# Swapping side chains in a minibinder against a response regulator

A methionine on one of the target's helices lies at the heart of this site, with hydrophobic neighbours, a row of acidic side chains and a short loop nearby. The target is a response regulator, or possibly one domain of it, and the binder is a helical protein of 69 residues.

Target sequence: MNHATAHARILLVEDNDAIRLMTTDILSDEGYTVVAAEDAEVALQQLQNLPVFDLLLSDICLPGMNGRDLADNARVLYPSLPIVFMTGFAGAASARKDFLASGMRLLTKPFTLRDLLDTVRTSL

Starting binder: QIFSDEAVELWRRVFREYRERMEGIDLVSIVQAFRKLERKFEENGEPPTEEEGREFLEKFLEEQKRKQQ

Backbone model:
């Protein structure tokens, strides 16, 4: 287990307000520090801030810049940043060819609360 | 802020009580149920009591069992 997991900082990128707020509450109850962004532009701004993040957790289908572009930008800044994408069924099929090869993980919708918590924990 | 800090903490306690039972349910369904409950009590002008929250979650869990049979 990574020694930073008890205080890990997670950047959550989710455009749906209700999902973003609930996911933030769930992860905060686990002891993580969560910074939430509603789109990729805000997420990129947050990636410039200190302290750095331990995990990028993002929806792949975002308004404007898609999740692949966000991941590419994040990895330029932080080549070892763990990245988990939340994606729908069609997006998962398209993304698997590239994301699994680059060491990124996918969390395919619909996913359970358990899937979310396990994926975050094992990615840190 | 729609709810007081006391109401938020009450809901966190109730949520934690049921969390293990909700772990097998998809996140979006949980969010939608929570939003539905919030809207109901927001229209009434009062946050749900702890017992009202439990009753709501029990009903939600029973509905989820029926869907997953």
């Amino acid at each position: 287990m990574n020694h930073a997991t008890a205080h890990a900082r997670i950047l959550l990128v989710e455009d749906n307000d209700a999902i973003r707020l609930m996911t933030t509450d769930i992860l905060s109850d686990e002891g993580y520090t969560v910074v939430a962004a509603e789109d990729a532009e805000v997420a990129l701004q947050q990636l410039q801030n200190l302290p750095v993040f331990d995990l990028l957790l993002s929806d792949i289908c975002l308004p404007g810049m898609n999740g692949r572009d966000l991941a590419d930008n994040a990895r330029v800044l932080y080549p070892s940043l763990p990245i988990v994408f939340m994606t729908g069924f069609a997006g998962a099929a398209s993304a698997r060819k590239d994301f699994l090869a680059s060491g990124m993980r996918l969390l395919t919708k619909p996913f359970t609360l358990r899937d979310l918590l396990d994926t975050v924990r094992t990615s840190l | 802020q729609i709810f007081s800090d006391e109401a938020v903490e009450l809901w966190r306690r109730v949520f934690r009580e049921y969390r293990e039972r909700m772990e097998g349910i998809d996140l979006v369904s949980i969010v939608q149920a929570f939003r539905k409950l919030e809207r109901k009590f927001e229209e009434n002008g009062e946050p749900p009591t702890e017992e009202e929250g439990r009753e709501f979650l029990e009903k939600f869990l029973e509905e989820q069992k029926r869907k997953q049979q």

All structures and outcomes here come from computation, not experiment. Each variant is compared with the baseline, the best design up to that point. Swapped residues always belong to the binder.

## Arg19 to Lys, Asp26 to Thr

Arg19, in helix 1, forms a salt bridge with target Glu30, while the loop residue Asp26 rests against target Pro110. How is predicted binding affected by swapping them for Lys and Thr?

Result: Positively, and both swaps are kept. Lys19 pairs with target Asp29 as well as Glu30, and Thr26 touches target Pro110 and Phe111. Either broader contact could account for the gain.

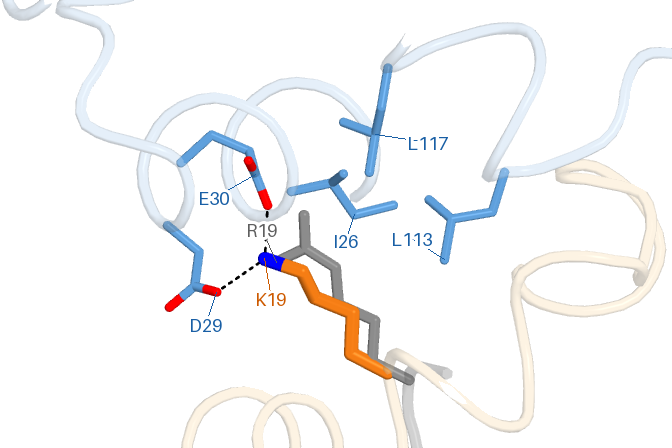
Arg19 to Lys near target Asp29 and Glu30, with the old side chain gray, the new one orange and target residues blue. Throughout, dashed lines are the polar contacts of just the one model drawn; only those that persist from model to model count as bonds in the text.

## Phe15 to Tyr, Pro48 to Met

Phe15, in helix 1, lies against target Ile26 and Leu113; Pro48, in a loop, has no lasting target contact. Up, down or flat: predicted binding with Tyr15 and Met48?

Result: Up, and both join the baseline. Tyr15 keeps those partners and adds target Asp29, while Met48 stays off the interface. Binder Trp11 gains a hydrogen bond to target Asp25, though some salt bridges lapse. A hydroxyl-tipped ring plausibly suits this border between greasy and acidic surface, but its effect is not isolated.

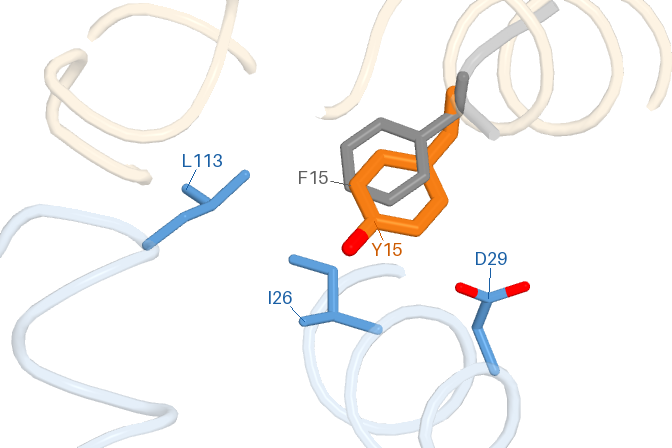
Phe15 to Tyr beside target Ile26, Asp29 and Leu113.

## Tyr15 to Val, Glu23 to Ile, Leu27 to Met

Tyr15 covers target Ile26, Asp29 and Leu113. Glu23, in helix 1, pairs with target Arg114. Leu27, in helix 2, nestles among target Ile19, Met22, Phe111 and Leu113. Does the variant with Val15, Ile23 and Met27 lose predicted affinity?

Result: Yes, and the baseline stands. Val15 loses touch with the target, Ile23 cannot form the salt bridge, and Met27 trades target Ile19 and Met22 for Ile26 and Leu116. The missing ring and the rearranged packing are both plausible causes.

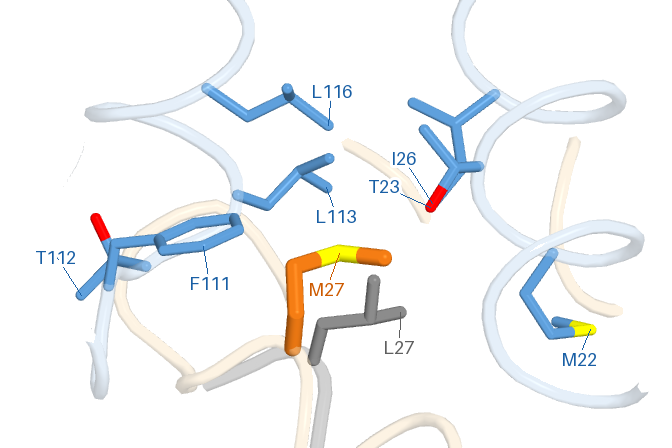
Leu27 to Met among target Ile26, Phe111, Leu113 and Leu116.

## Phe3 to Ile, Trp11 to Tyr

Phe3, in the opening loop, touches target Ala18 and Met22. Trp11, in helix 1, spans target Met22, Asp25 and Ile26. Could Ile3 and Tyr11 weaken the modelled interaction?

Result: Unlikely; it should stay similar, and neither is adopted. Both smaller side chains lose steady contact. However, binder Tyr15 now reaches target Met22 and binder Arg16 pairs with target Asp29, which may compensate.

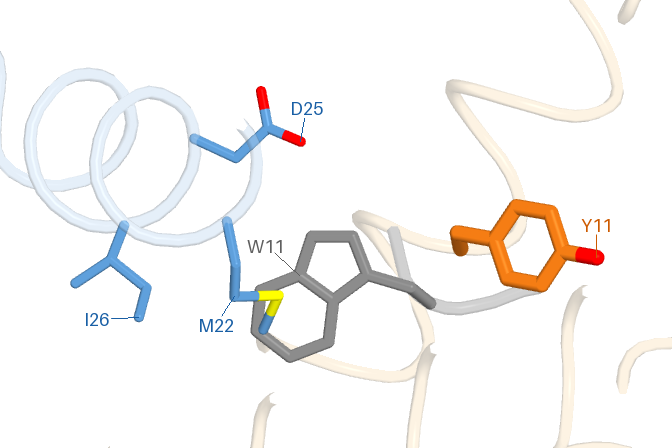
Trp11 to Tyr beside target Met22, Asp25 and Ile26.

## Tyr18 to Val, Glu23 to Leu

Tyr18, in helix 1, has no regular target partner. Besides its salt bridge, Glu23 makes backbone hydrogen bonds with target Leu113 and Arg114. How is predicted binding affected by Val18 and Leu23?

Result: It isn't, really, so the baseline stays. Val18 remains out of contact. Leu23 lies against both target residues but keeps only the backbone bond to Arg114. Added hydrophobic contact may offset the lost polar interactions.

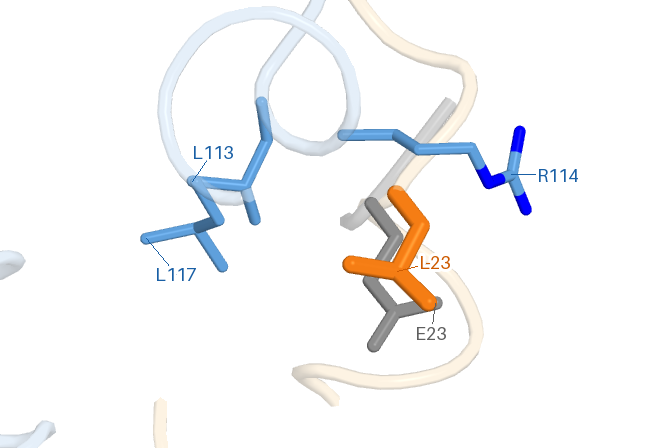
Glu23 to Leu near target Leu113, Arg114 and Leu117.

## Glu17 to Met, Glu23 to Leu, Gly53 to Leu

Glu17 in helix 1 and Gly53 in helix 3 lack steady target contacts, while Glu23 engages target Leu113 and Arg114. Up, down or flat: predicted binding with Met17, Leu23 and Leu53?

Result: Up, and all three carry forward. Leu23 gives up the salt bridge but keeps its backbone bonds. Binder Gln1 gains a hydrogen bond to target Asp17, and binder Lys19 regains target Glu30. Met17 and Leu53 stay off the interface; both favor helices and might steady the fold, but no single swap can be credited.

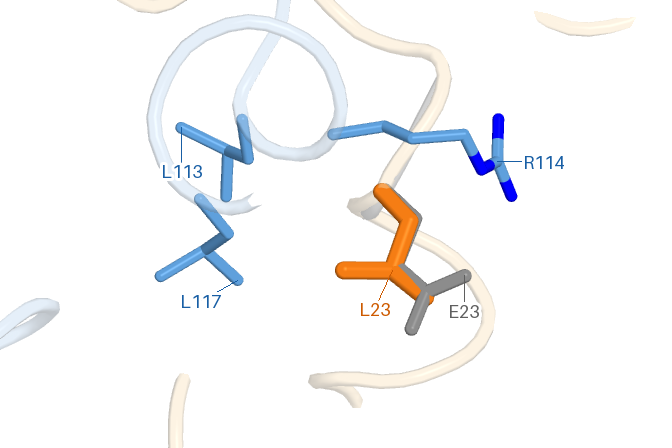
Glu23 to Leu with target Leu113, Arg114 and Leu117.

## Gln1 to Asn, Ile2 to Val, Phe34 to Lys

Gln1 and Ile2, at the chain's tip, both meet target Asp17. Phe34, in helix 2, leans on target Met22. Does the variant with Asn1, Val2 and Lys34 lose predicted affinity?

Result: Yes, so it is set aside. The shortened tip residues let go of the target. Lys34 still reaches target Met22, but a charged chain probably covers methionine less well than an aromatic ring does.

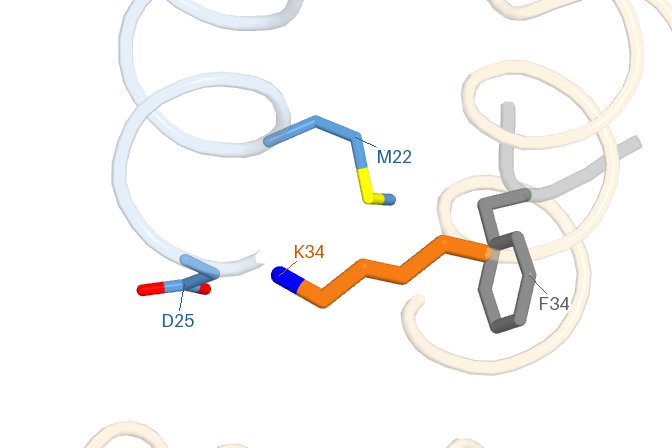
Phe34 to Lys near target Met22 and Asp25.

## Gln1 to Trp, Arg12 to Gln, Phe34 to Tyr

Gln1 bonds through its backbone to target Asp17, Arg12 in helix 1 pairs with target Asp25, and Phe34 touches target Met22. Could Trp1, Gln12 and Tyr34 weaken the modelled interaction?

Result: Yes, it likely weakens greatly, and the swaps are dropped. The binder shifts position, with Trp1 on target Leu21 and Tyr34 still on target Met22. Neutral Gln12 only grazes target Asp25, making the lost charge pair one likely contributor.

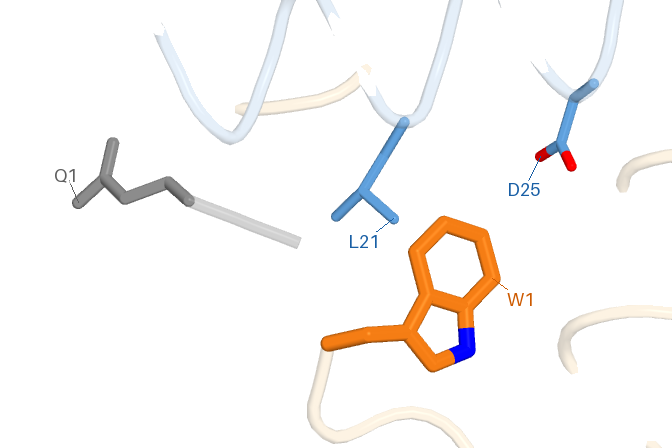
Gln1 to Trp near target Leu21 and Asp25, with the old binder laid onto the new pose.

## Lys19 to Arg, Met22 to Ile

Lys19 bridges target Asp29 and Glu30. The binder's own Met22, in helix 1, just brushes target Leu113. How is predicted binding affected by Arg19 and Ile22?

Result: Very negatively; neither is kept. Ile22 settles against target Leu113, but Arg19 pairs only with target Glu30, and binder Trp11 loses target Asp25. Lysine may fit the acidic pair better, or the β-branched isoleucine may strain the helix.

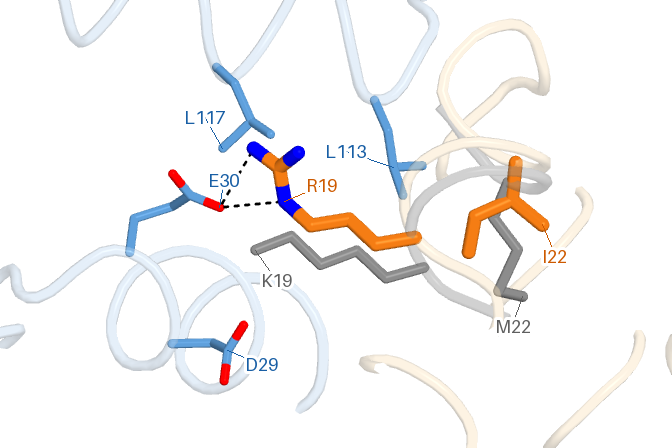
Lys19 to Arg and Met22 to Ile near target Asp29, Glu30 and Leu113.

## Gln1 to Asn, Leu23 to Trp

Gln1 holds target Asp17, and Leu23 bonds to the backbone of target Leu113 and Arg114. Up, down or flat: predicted binding with Asn1 and Trp23?

Result: Down, leaving the baseline unchanged. Asn1 disengages. Trp23 extends to target Leu117 but loses the bond to target Leu113, and binder Lys19 parts from target Glu30. The bulky ring may disturb the backbone pairing.

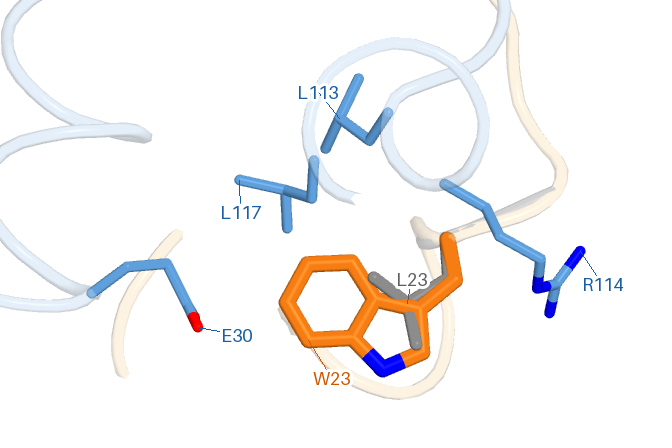
Leu23 to Trp among target Glu30, Leu113, Arg114 and Leu117.

## Trp11 to Phe, Ile25 to Leu

Trp11 covers target Met22 and Ile26 and hydrogen-bonds to target Asp25. The loop residue Ile25 pairs its backbone with target Leu113. Does the variant with Phe11 and Leu25 lose predicted affinity?

Result: Yes, a great deal, and it is discarded. Phe11 keeps the packing without the hydrogen bond, and Leu25 keeps the backbone pairing. The Tyr11 variant loses that same hydrogen bond at no evident cost, so these contacts do not explain so large a drop.

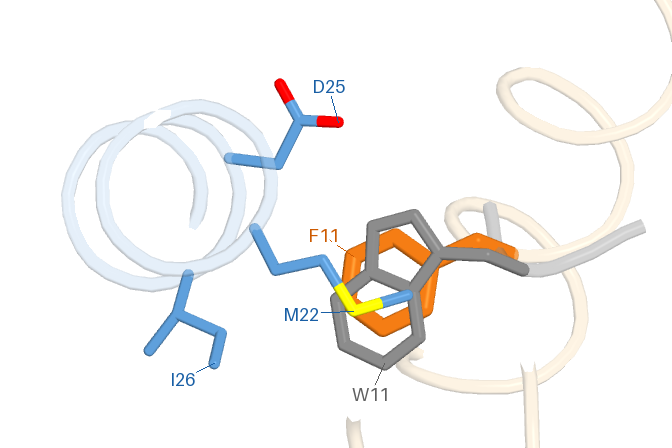
Trp11 to Phe beside target Met22, Asp25 and Ile26.

## Phe3 to Glu, Leu27 to Phe

Phe3 rests on target Ala18 and Met22, while Leu27 sits among target Ile19, Met22, Phe111 and Leu113. Could Glu3 and Phe27 weaken the modelled interaction?

Result: Yes, they likely do, so the baseline holds. Glu3 finds no partner, as might be expected of a charge facing nonpolar surface. Phe27 exchanges target Ile19 and Leu113 for Thr23, Ile26 and Leu116, suggesting that the ring cannot sit where leucine does.

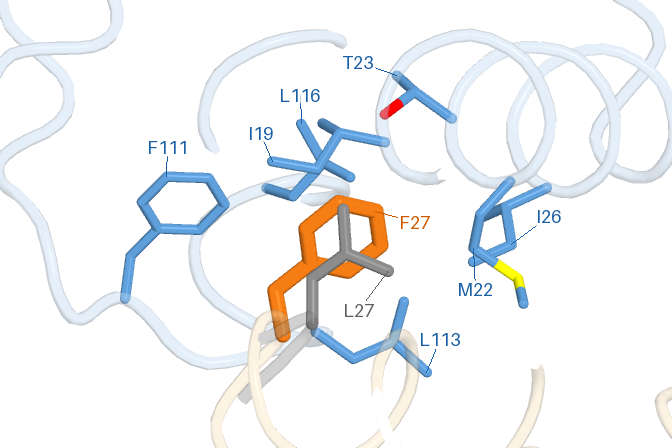
Leu27 to Phe among target Ile19, Met22, Ile26, Phe111 and Leu116.

## Gln1 to Lys, Leu23 to Asp, Val28 to Ile

Gln1 meets target Asp17, Leu23 joins target Leu113 and Arg114, and Val28 in helix 2 skims target Pro110. How is predicted binding affected by Lys1, Asp23 and Ile28?

Result: Negatively, and none is retained. Lys1 and Ile28 make only glancing contact. Asp23 loses the backbone bond to target Leu113 and forms no salt bridge with target Arg114. Opposite charges apparently need suitable geometry as well as proximity.

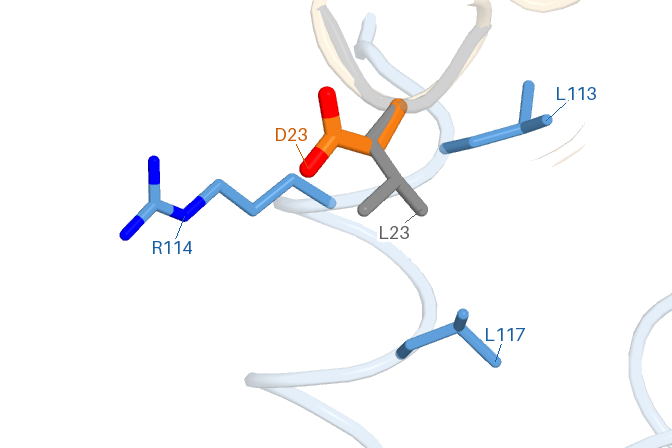
Leu23 to Asp near target Leu113, Arg114 and Leu117.

## Tyr15 to Arg, Ile30 to Val

Tyr15 lies on target Ile26 and Asp29, and Ile30, in helix 2, on target Met22 and Leu113. Up, down or flat: predicted binding with Arg15 and Val30?

Result: Down; the baseline remains. Arg15 forms a salt bridge with target Asp29 but leaves Ile26, and the shorter Val30 misses target Leu113. Lost hydrophobic contact probably outweighs the new charge pair.

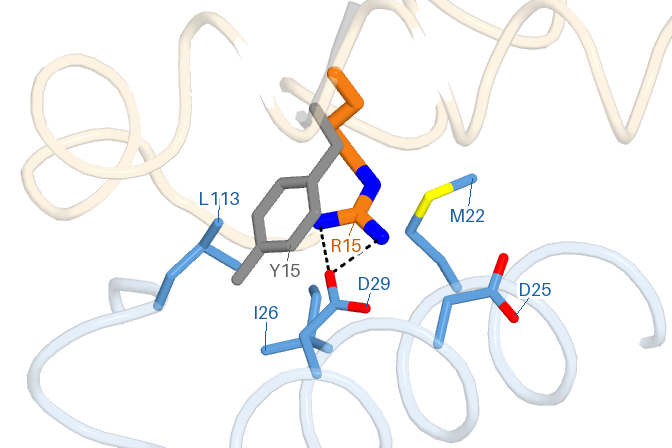
Tyr15 to Arg near target Ile26, Asp29 and Leu113.

## Phe3 to Tyr, Leu27 to Pro

Phe3 touches target Ala18 and Met22. Leu27 adds to its hydrophobic contacts a backbone hydrogen bond with target Phe111. Does the variant with Tyr3 and Pro27 lose predicted affinity?

Result: Yes, heavily, and it is not kept. Tyr3 bonds to the backbone of target Ala18 but leaves Met22. Pro27 loses the backbone bond, along with target Ile19 and Leu113. Proline has no amide hydrogen to donate, making it the likelier cause.

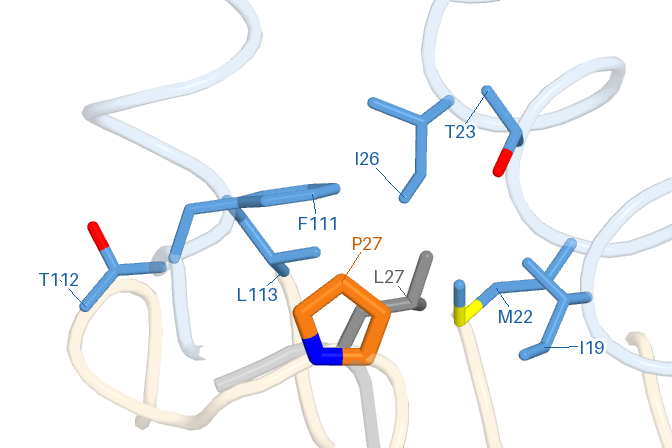
Leu27 to Pro among target Ile19, Met22, Phe111 and Leu113.

## Leu27 to Met, Phe34 to Leu

Both old side chains touch target Met22, and Leu27 also meets target Ile19, Phe111 and Leu113. Could Met27 and Leu34 weaken the modelled interaction?

Result: Yes, likely by a wide margin, so neither stays. Leu34 still touches target Met22. Met27 keeps its backbone bond but again abandons target Ile19 and Met22 for Ile26. Leucine's branched shape seems to suit position 27, though losing the ring at 34 may also matter.

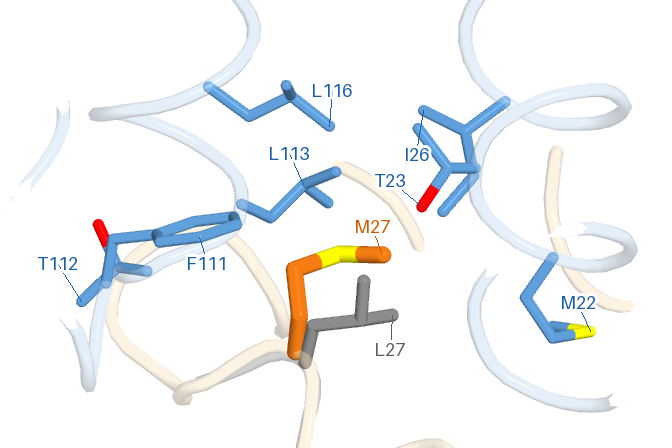
Leu27 to Met among target Met22, Ile26, Phe111 and Leu113.

## What does this target want from a binder?

The best design carries Phe15 to Tyr, Glu17 to Met, Arg19 to Lys, Glu23 to Leu, Asp26 to Thr, Pro48 to Met and Gly53 to Leu. It is predicted to bind far better than the starting design, with a confidently modelled interface.

Final binder: QIFSDEAVELWRRVYRMYKERMLGITLVSIVQAFRKLERKFEENGEPMTEEELREFLEKFLEEQKRKQQ

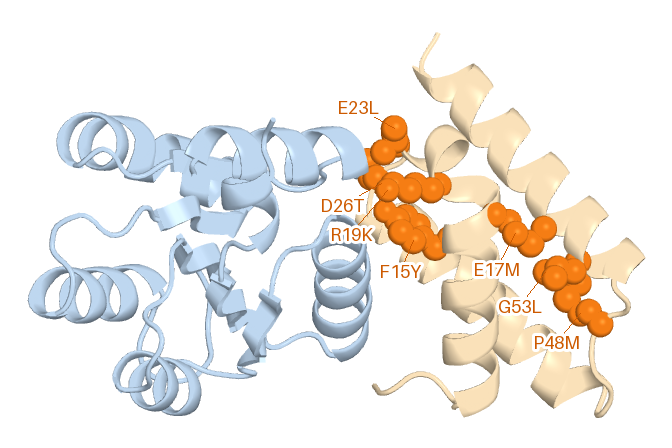
The final complex, with the target pale blue, the binder pale orange and side chains that differ from the start as orange spheres.

The predictions favor hydrophobic cover around target Met22, supplied by binder Leu27, Ile30, Val31 and Phe34. They also favor backbone hydrogen bonds from binder positions 23, 25 and 27 to target Phe111, Leu113 and Arg114, with binder Thr26 against the target loop. Along the acidic row, the preferred binder has Trp11 and Arg12 at target Asp25, Tyr15 across target Ile26 and Asp29, and Lys19 between target Asp29 and Glu30.

Because the swaps come in groups, advice on single positions is tentative. The predictions disfavor every variant that replaces binder Leu27, Phe34 or Gln1, as well as those that remove the ring at 15, neutralize Arg12, put Trp or Asp at 23, or combine Phe11 with Leu25 or Arg19 with Ile22. Overall, they favor side chains that preserve backbone pairing and close packing over ones that simply add bulk or charge.